Mutations in a minibinder against a Rieske domain-containing protein

This site on a Rieske domain-containing protein sets an acidic stretch beside loops bearing prolines and exposed backbone. A binder must compensate for the water it displaces from the carboxylates while also fitting the less polar surface next to them. All structures and outcomes here are model predictions, without experimental testing.

Target sequence: MAWVRAASVDEVAEATALDVELNGKRICLARVEGEFYALLDNCSHRDFPLSPGEVDPDECTITCEWHGAVFDLKTGVPQCPPAVRPVPVFVTRVENGSVFVDMPE

Starting 77-residue minibinder: SEAERQKAETRHIRLLKRLHRTRQRVEMLEASSEDHSEHIAWLRGRMERIKGSIAAAERRYPEFVGIRIAFEALVAQ

This is the structural model for those sequences.
Amino acid sequence: MAWVRAASVDEVAEATALDVELNGKRICLARVEGEFYALLDNCSHRDFPLSPGEVDPDECTITCEWHGAVFDLKTGVPQCPPAVRPVPVFVTRVENGSVFVDMPE
Amino acid sequence: SEAERQKAETRHIRLLKRLHRTRQRVEMLEASSEDHSEHIAWLRGRMERIKGSIAAAERRYPEFVGIRIAFEALVAQ
Repeated sequence: MAWVRAASVDEVAEATALDVELNGKRICLARVEGEFYALLDNCSHRDFPLSPGEVDPDECTITCEWHGAVFDLKTGVPQCPPAVRPVPVFVTRVENGSVFVDMPE
Repeated sequence: SEAERQKAETRHIRLLKRLHRTRQRVEMLEASSEDHSEHIAWLRGRMERIKGSIAAAERRYPEFVGIRIAFEALVAQ
């Protein structure tokens, strides 16, 4: 596991998500109330990005555009059908105005 | 304070948009020939939570009612 710089904090607008490539993996990086959440940018085991989805800052979730699956940003756990498998999540850290993600090597 | 009111107004507009988008997804799922009843039930629960938050914001800031009325008129077109 190693910390990888993902973005500046200003690149991620409140209540939104974007994708970044870290160590060959596409990562969904979301911002809710100043906190950052990193998840694998892949919905339901298909190569379909999660990052274009709608972030709900009140419930801290993201909704996949393809199936309408809803995932908890903190845990990656699906909140309702059709999704049944969690999305992998990664620890984040902010340092000197940059967001870092703890990535497997 | 004015900063608190501005934050609340931004959130109120966001909630209105999310309620609308959630309603549209329910309508899309209801039009499907596939059974989405469990997914729809969850989304309807989400809609009720959003409506509750909108109502709370409007109790705190009654002037936000005008914003919702304007939004509802816009999306009805």

Two binder helices face the site: helix 1 carries positions 11, 14, 18, 21 and 25, and helix 2 carries 38, 39, 42, 46, 49 and 53. Each variant is made from, and compared with, the best design so far, called the reference.

(1) Valine in place of Arg25 is predicted to bind far more weakly than the reference, here the starting design. The arginine rests against target Gly68, which a short, branched side chain may be unable to reach. The variant cannot be placed reliably on the target, so its contacts are unknown.

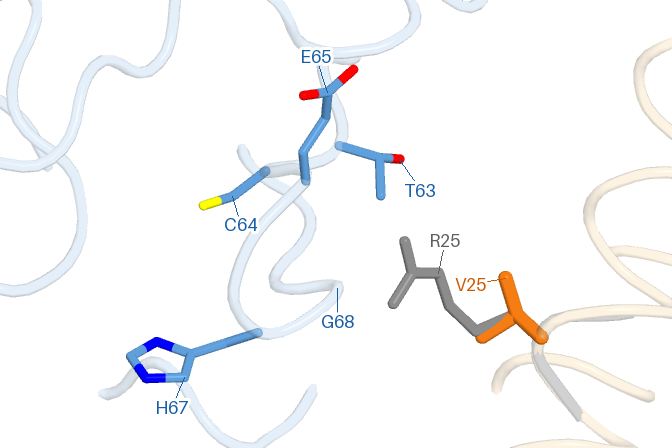
Valine (orange) in place of Arg25 (gray), laid onto the reference pose beside target Glu65, His67 and Gly68 (blue). These views use one predicted model apiece and draw its polar contacts as dashes; the text goes by what most predictions agree on, which may be fewer bonds.

(2) The variant with arginine in place of Ser53 shows a predicted affinity gain. Serine has no lasting contact, whereas arginine lies against target Asp58 and forms a salt bridge with Glu59. Its reach and charge probably suit this acidic loop, although binder Arg14 leaves target Pro57. This variant becomes the reference.

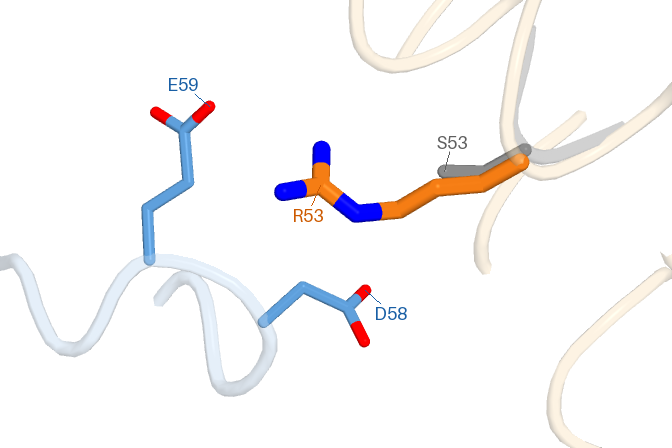
Arginine in place of Ser53, with target Asp58 and Glu59.

(3) Alanine in place of Glu38 yields a binder expected to grip the target about as firmly as the reference. Glutamate sits against target Pro81 and alanine only grazes it, suggesting that this contact contributes little. Glu38 stays in the reference.

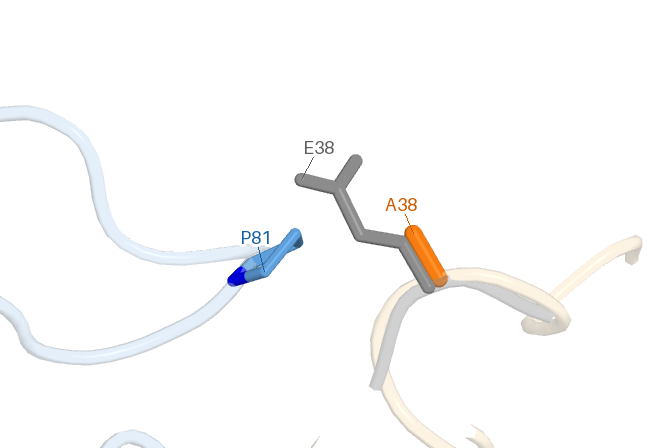
Alanine in place of Glu38, with target Pro81.

(4) Glycine in place of Arg14 gives stronger predicted binding than the reference and is carried forward. Neither residue holds a steady contact. Binder Arg18 settles onto target Pro57 but gives up its bonds to Glu54 and the Val55 backbone, and binder Arg53 loses its salt bridge to target Glu59. These shifts do not readily explain the gain.

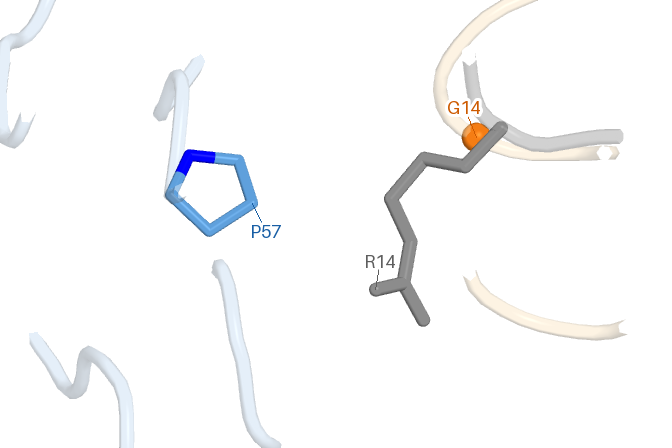
Glycine in place of Arg14, with target Pro57.

(5) The variant with alanine in place of Glu38, now in the Gly14 background, shows approximate parity in predicted affinity. Both side chains lie against target Pro81, which binder His39 now also touches. The carboxylate again seems dispensable, and the reference is unchanged.

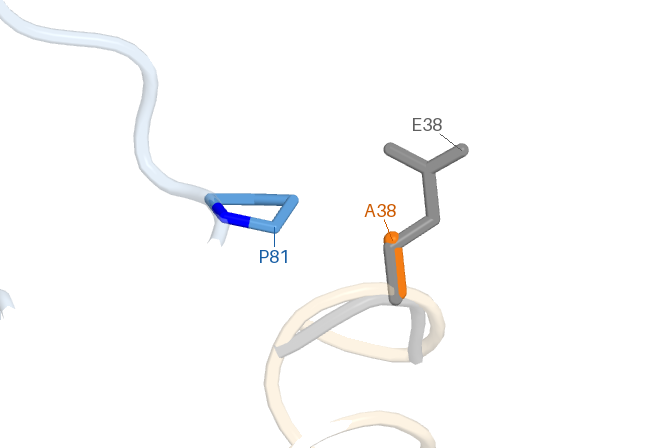
Alanine in place of Glu38, beside target Pro81.

(6) Tyrosine in place of Arg18 yields a binder predicted to grip far less firmly than the reference. The arginine lies across target Glu54, Asp56 and Pro57, forming salt bridges with Asp56 and Asp58. No dependable binding geometry emerges for the variant, but losing a positive charge among these carboxylates is a plausible cause.

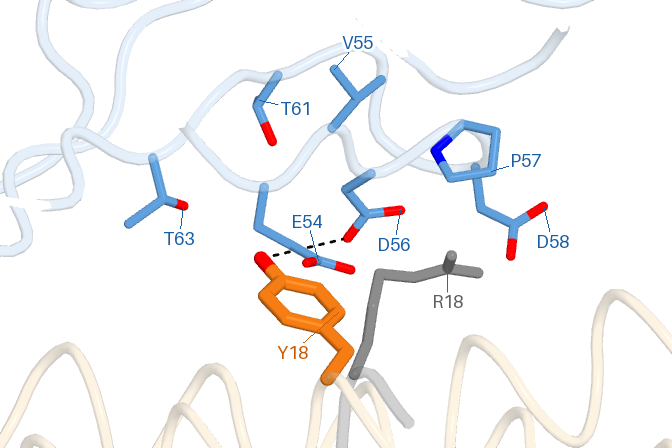
Tyrosine in place of Arg18, with the target stretch from Glu54 to Asp58.

(7) Alanine in place of Arg25 makes modelled binding much weaker. In the reference, arginine hydrogen-bonds to the backbone of target Glu65 and covers Gly68, while alanine keeps no regular contact. Binder Arg46 also shifts from target Asp56 and Thr61 to Thr63, so removing the long side chain may unsettle both helices.

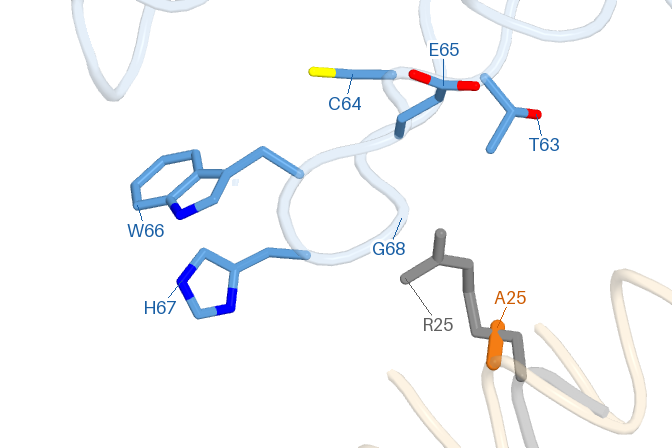
Alanine in place of Arg25, with the target stretch from Thr63 to Gly68.

(8) The variant with asparagine in place of Arg18 shows a large predicted affinity loss. A hydrogen bond to target Asp56 replaces the salt bridges to Asp56 and Asp58 and the surrounding packing. A short, neutral amide appears to be a poor substitute, even though binder Arg53 regains its pairing with target Glu59.

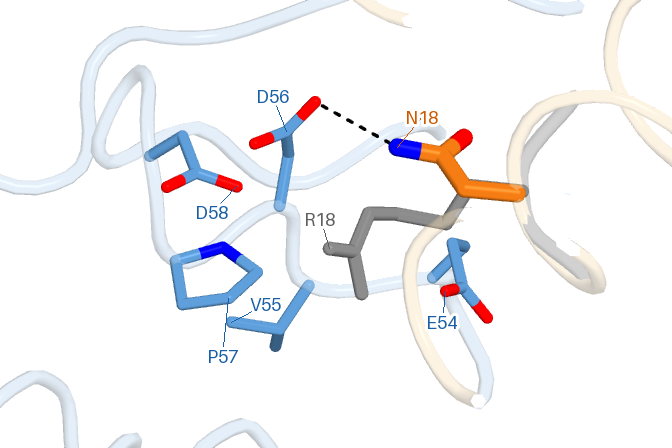
Asparagine in place of Arg18, with target Glu54, Asp56, Pro57 and Asp58.

(9) Alanine in place of Glu38 and tyrosine in place of Arg46 together yield a binder predicted to grip more firmly than the reference. Position 38 stays against target Pro81. Tyrosine trades arginine's salt bridges to target Asp56 and Glu59, and its hydrogen bond to Thr61, for a hydrogen bond to Asp56 and packing against Glu59. On helix 1, Lys7 pairs with target Glu33, Arg11 takes over target Pro57 from Arg18, and Arg18 exchanges target Asp58 for Glu54. Binder His39 loses its hydrogen bond to target Gly68. Because Ala38 alone is neutral in variant 5, tyrosine probably drives the gain, perhaps by combining a broad ring with a polar tip. Both mutations are carried forward.

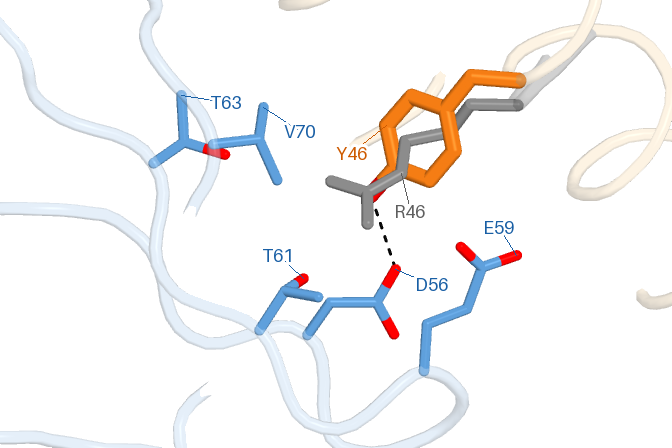
Tyrosine in place of Arg46, with target Asp56, Glu59 and Thr61.

(10) Lysine in place of Tyr46 is computed to bind more weakly than the new reference. Lysine forms a salt bridge with target Asp56 but lacks the ring's contact with Glu59, and the helix 1 contacts gained in variant 9 disappear. Packing seems to matter more here than charge, and Tyr46 stays.

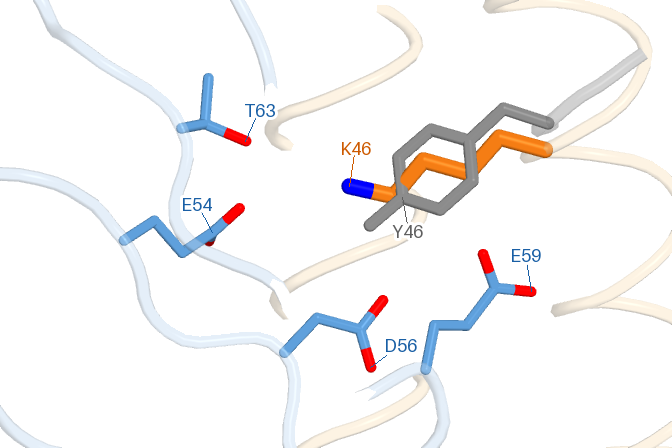
Lysine in place of Tyr46, with target Asp56 and Glu59.

(11) The variant with asparagine in place of Arg49 shows a large loss of predicted affinity. Arginine lies along target Glu59 and pairs with its carboxylate, whereas asparagine scarcely reaches it. Binder Tyr46 also loses that glutamate, suggesting that Arg49 helps hold the acidic loop against helix 2.

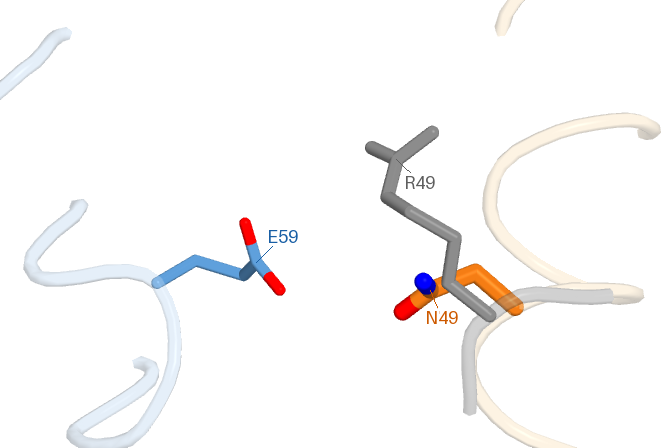
Asparagine in place of Arg49, with target Glu59.

(12) Asparagine in place of His39 yields a binder expected to grip less firmly than the reference. Histidine hydrogen-bonds to the backbone of target Pro81 and rests against both Pro81 and Pro82. Asparagine retains only the Pro81 packing, so the imidazole ring probably fits this proline pair better.

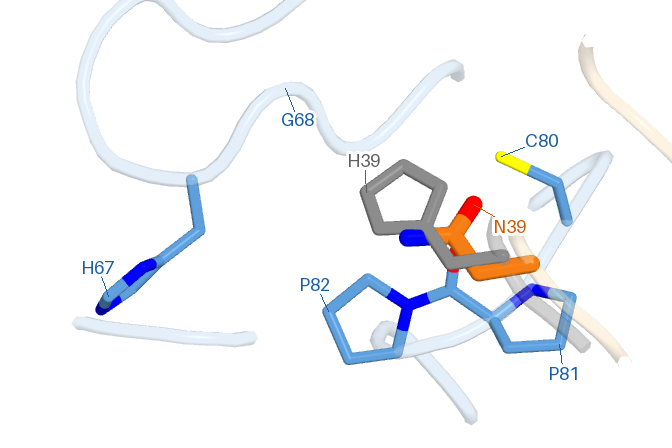
Asparagine in place of His39, with target Pro81 and Pro82.

(13) Phenylalanine in place of Arg18 gives far weaker predicted binding than the reference. The ring covers target Glu54, Val55 and Asp56, but cannot reproduce arginine's salt bridges to the acids or its hydrogen bond to the Val55 backbone. With variants 6 and 8, this suggests that neither bulk nor neutral polarity replaces the charge.

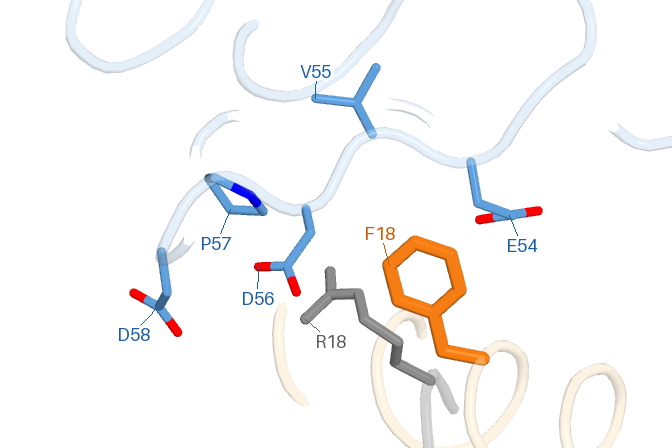
Phenylalanine in place of Arg18, with target Glu54, Val55 and Asp56.

(14) The variant with tyrosine in place of Trp42 and lysine in place of Arg49 shows a large predicted affinity loss. Tyrosine still meets target Gln79 and Cys80, but lacks tryptophan's contact with Val70 and its hydrogen bond to the Gln79 backbone. Lysine keeps the salt bridge to target Glu59, though neither it nor binder Tyr46 packs there any longer. Either mutation, or both, could be responsible.

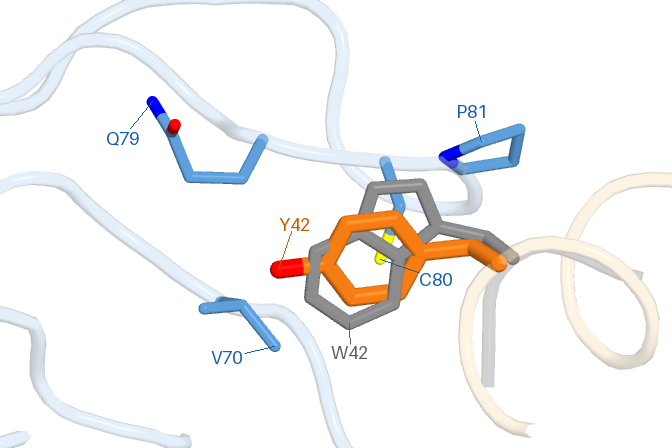
Tyrosine in place of Trp42, with target Val70, Gln79 and Cys80.

(15) Lysine in place of Arg25 yields a binder modelled to grip far less firmly than the reference. Lysine loses the hydrogen bond to the backbone of target Glu65 and only brushes Trp66, His67 and Gly68. Binder Lys7 and Arg11 also release target Glu33. Since charge is preserved, the shape and hydrogen bonding of arginine's guanidinium group probably matter.

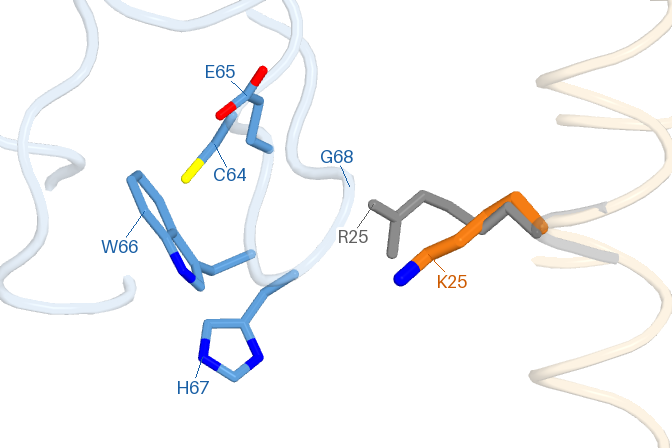
Lysine in place of Arg25, with target Glu65, Trp66, His67 and Gly68.

(16) Lysine in place of Arg11, with asparagine in place of Arg25, makes predicted binding much weaker. Lysine keeps the salt bridge to target Asp58 but loses Glu33 and Pro57. Asparagine misses the backbone of target Glu65 and only skims Thr63 and Gly68. The other position 25 variants suggest that asparagine could account for the loss, but neither mutation is isolated.

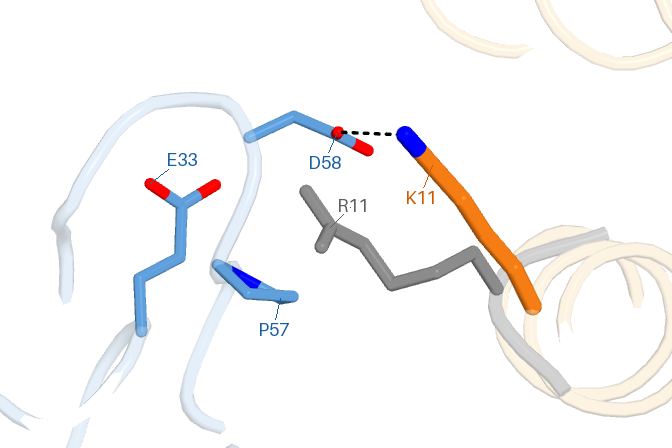
Lysine in place of Arg11, with target Glu33, Pro57 and Asp58.

(17) The variant with alanine in place of Arg49 shows a large drop in predicted affinity. Its placement on the target is too uncertain to describe. A methyl group offers neither the charge nor the reach that arginine brings to target Glu59, a likely explanation that also fits variant 11.

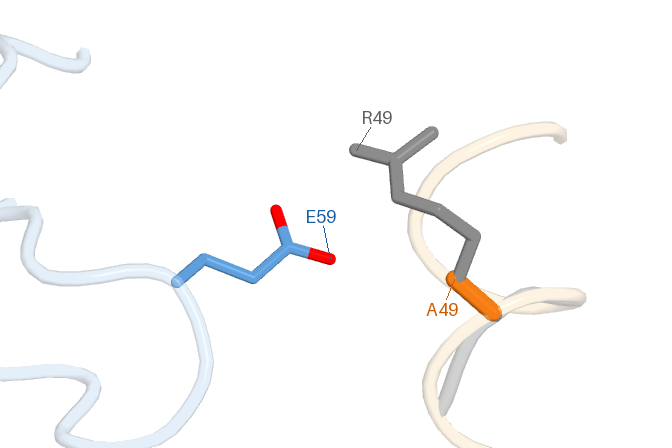
Alanine in place of Arg49, laid onto the reference pose beside target Glu59.

The best design overall is variant 9, which differs from the start by Gly14, Ala38, Tyr46 and Arg53. It is predicted to bind far more strongly than the starting design, and its interface is modelled with confidence.

Final sequence: SEAERQKAETRHIGLLKRLHRTRQRVEMLEASSEDHSAHIAWLRGYMERIKGRIAAAERRYPEFVGIRIAFEALVAQ

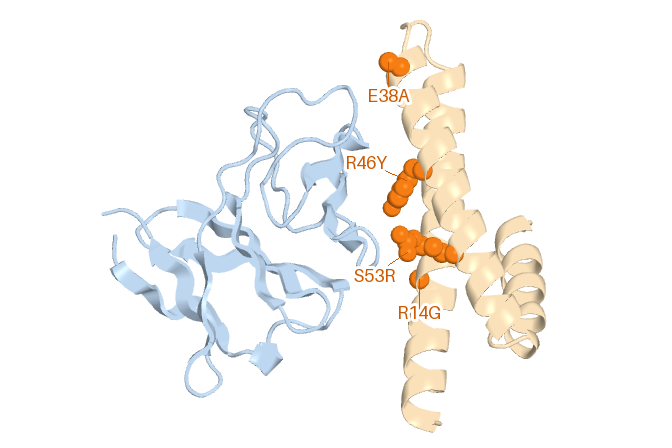
The final complex, with the target pale blue, the binder pale orange and side chains that differ from the start as orange spheres.

Against this target, the predictions favor long, positive side chains along the acidic stretch: binder Arg18 at target Glu54 and Asp56, Arg49 at target Glu59, and Arg53 beside target Asp58. Binder Lys7, Arg11 and Arg21 add salt bridges whose individual worth is untested. More charge is not always favored, since tyrosine is preferred at position 46 and glycine outperforms arginine at 14.

At the neighbouring loops, the predictions favor side chains that both pack and hydrogen-bond to backbone: binder Arg25 at target Glu65 and Gly68, His39 at target Pro81 and Pro82, and, less certainly, Trp42 across target Val70, Gln79 and Cys80. Position 38 accepts alanine or glutamate. The changes they most clearly disfavor are neutral residues at 18, short neutral ones at 49, and replacement of Arg25, even by lysine.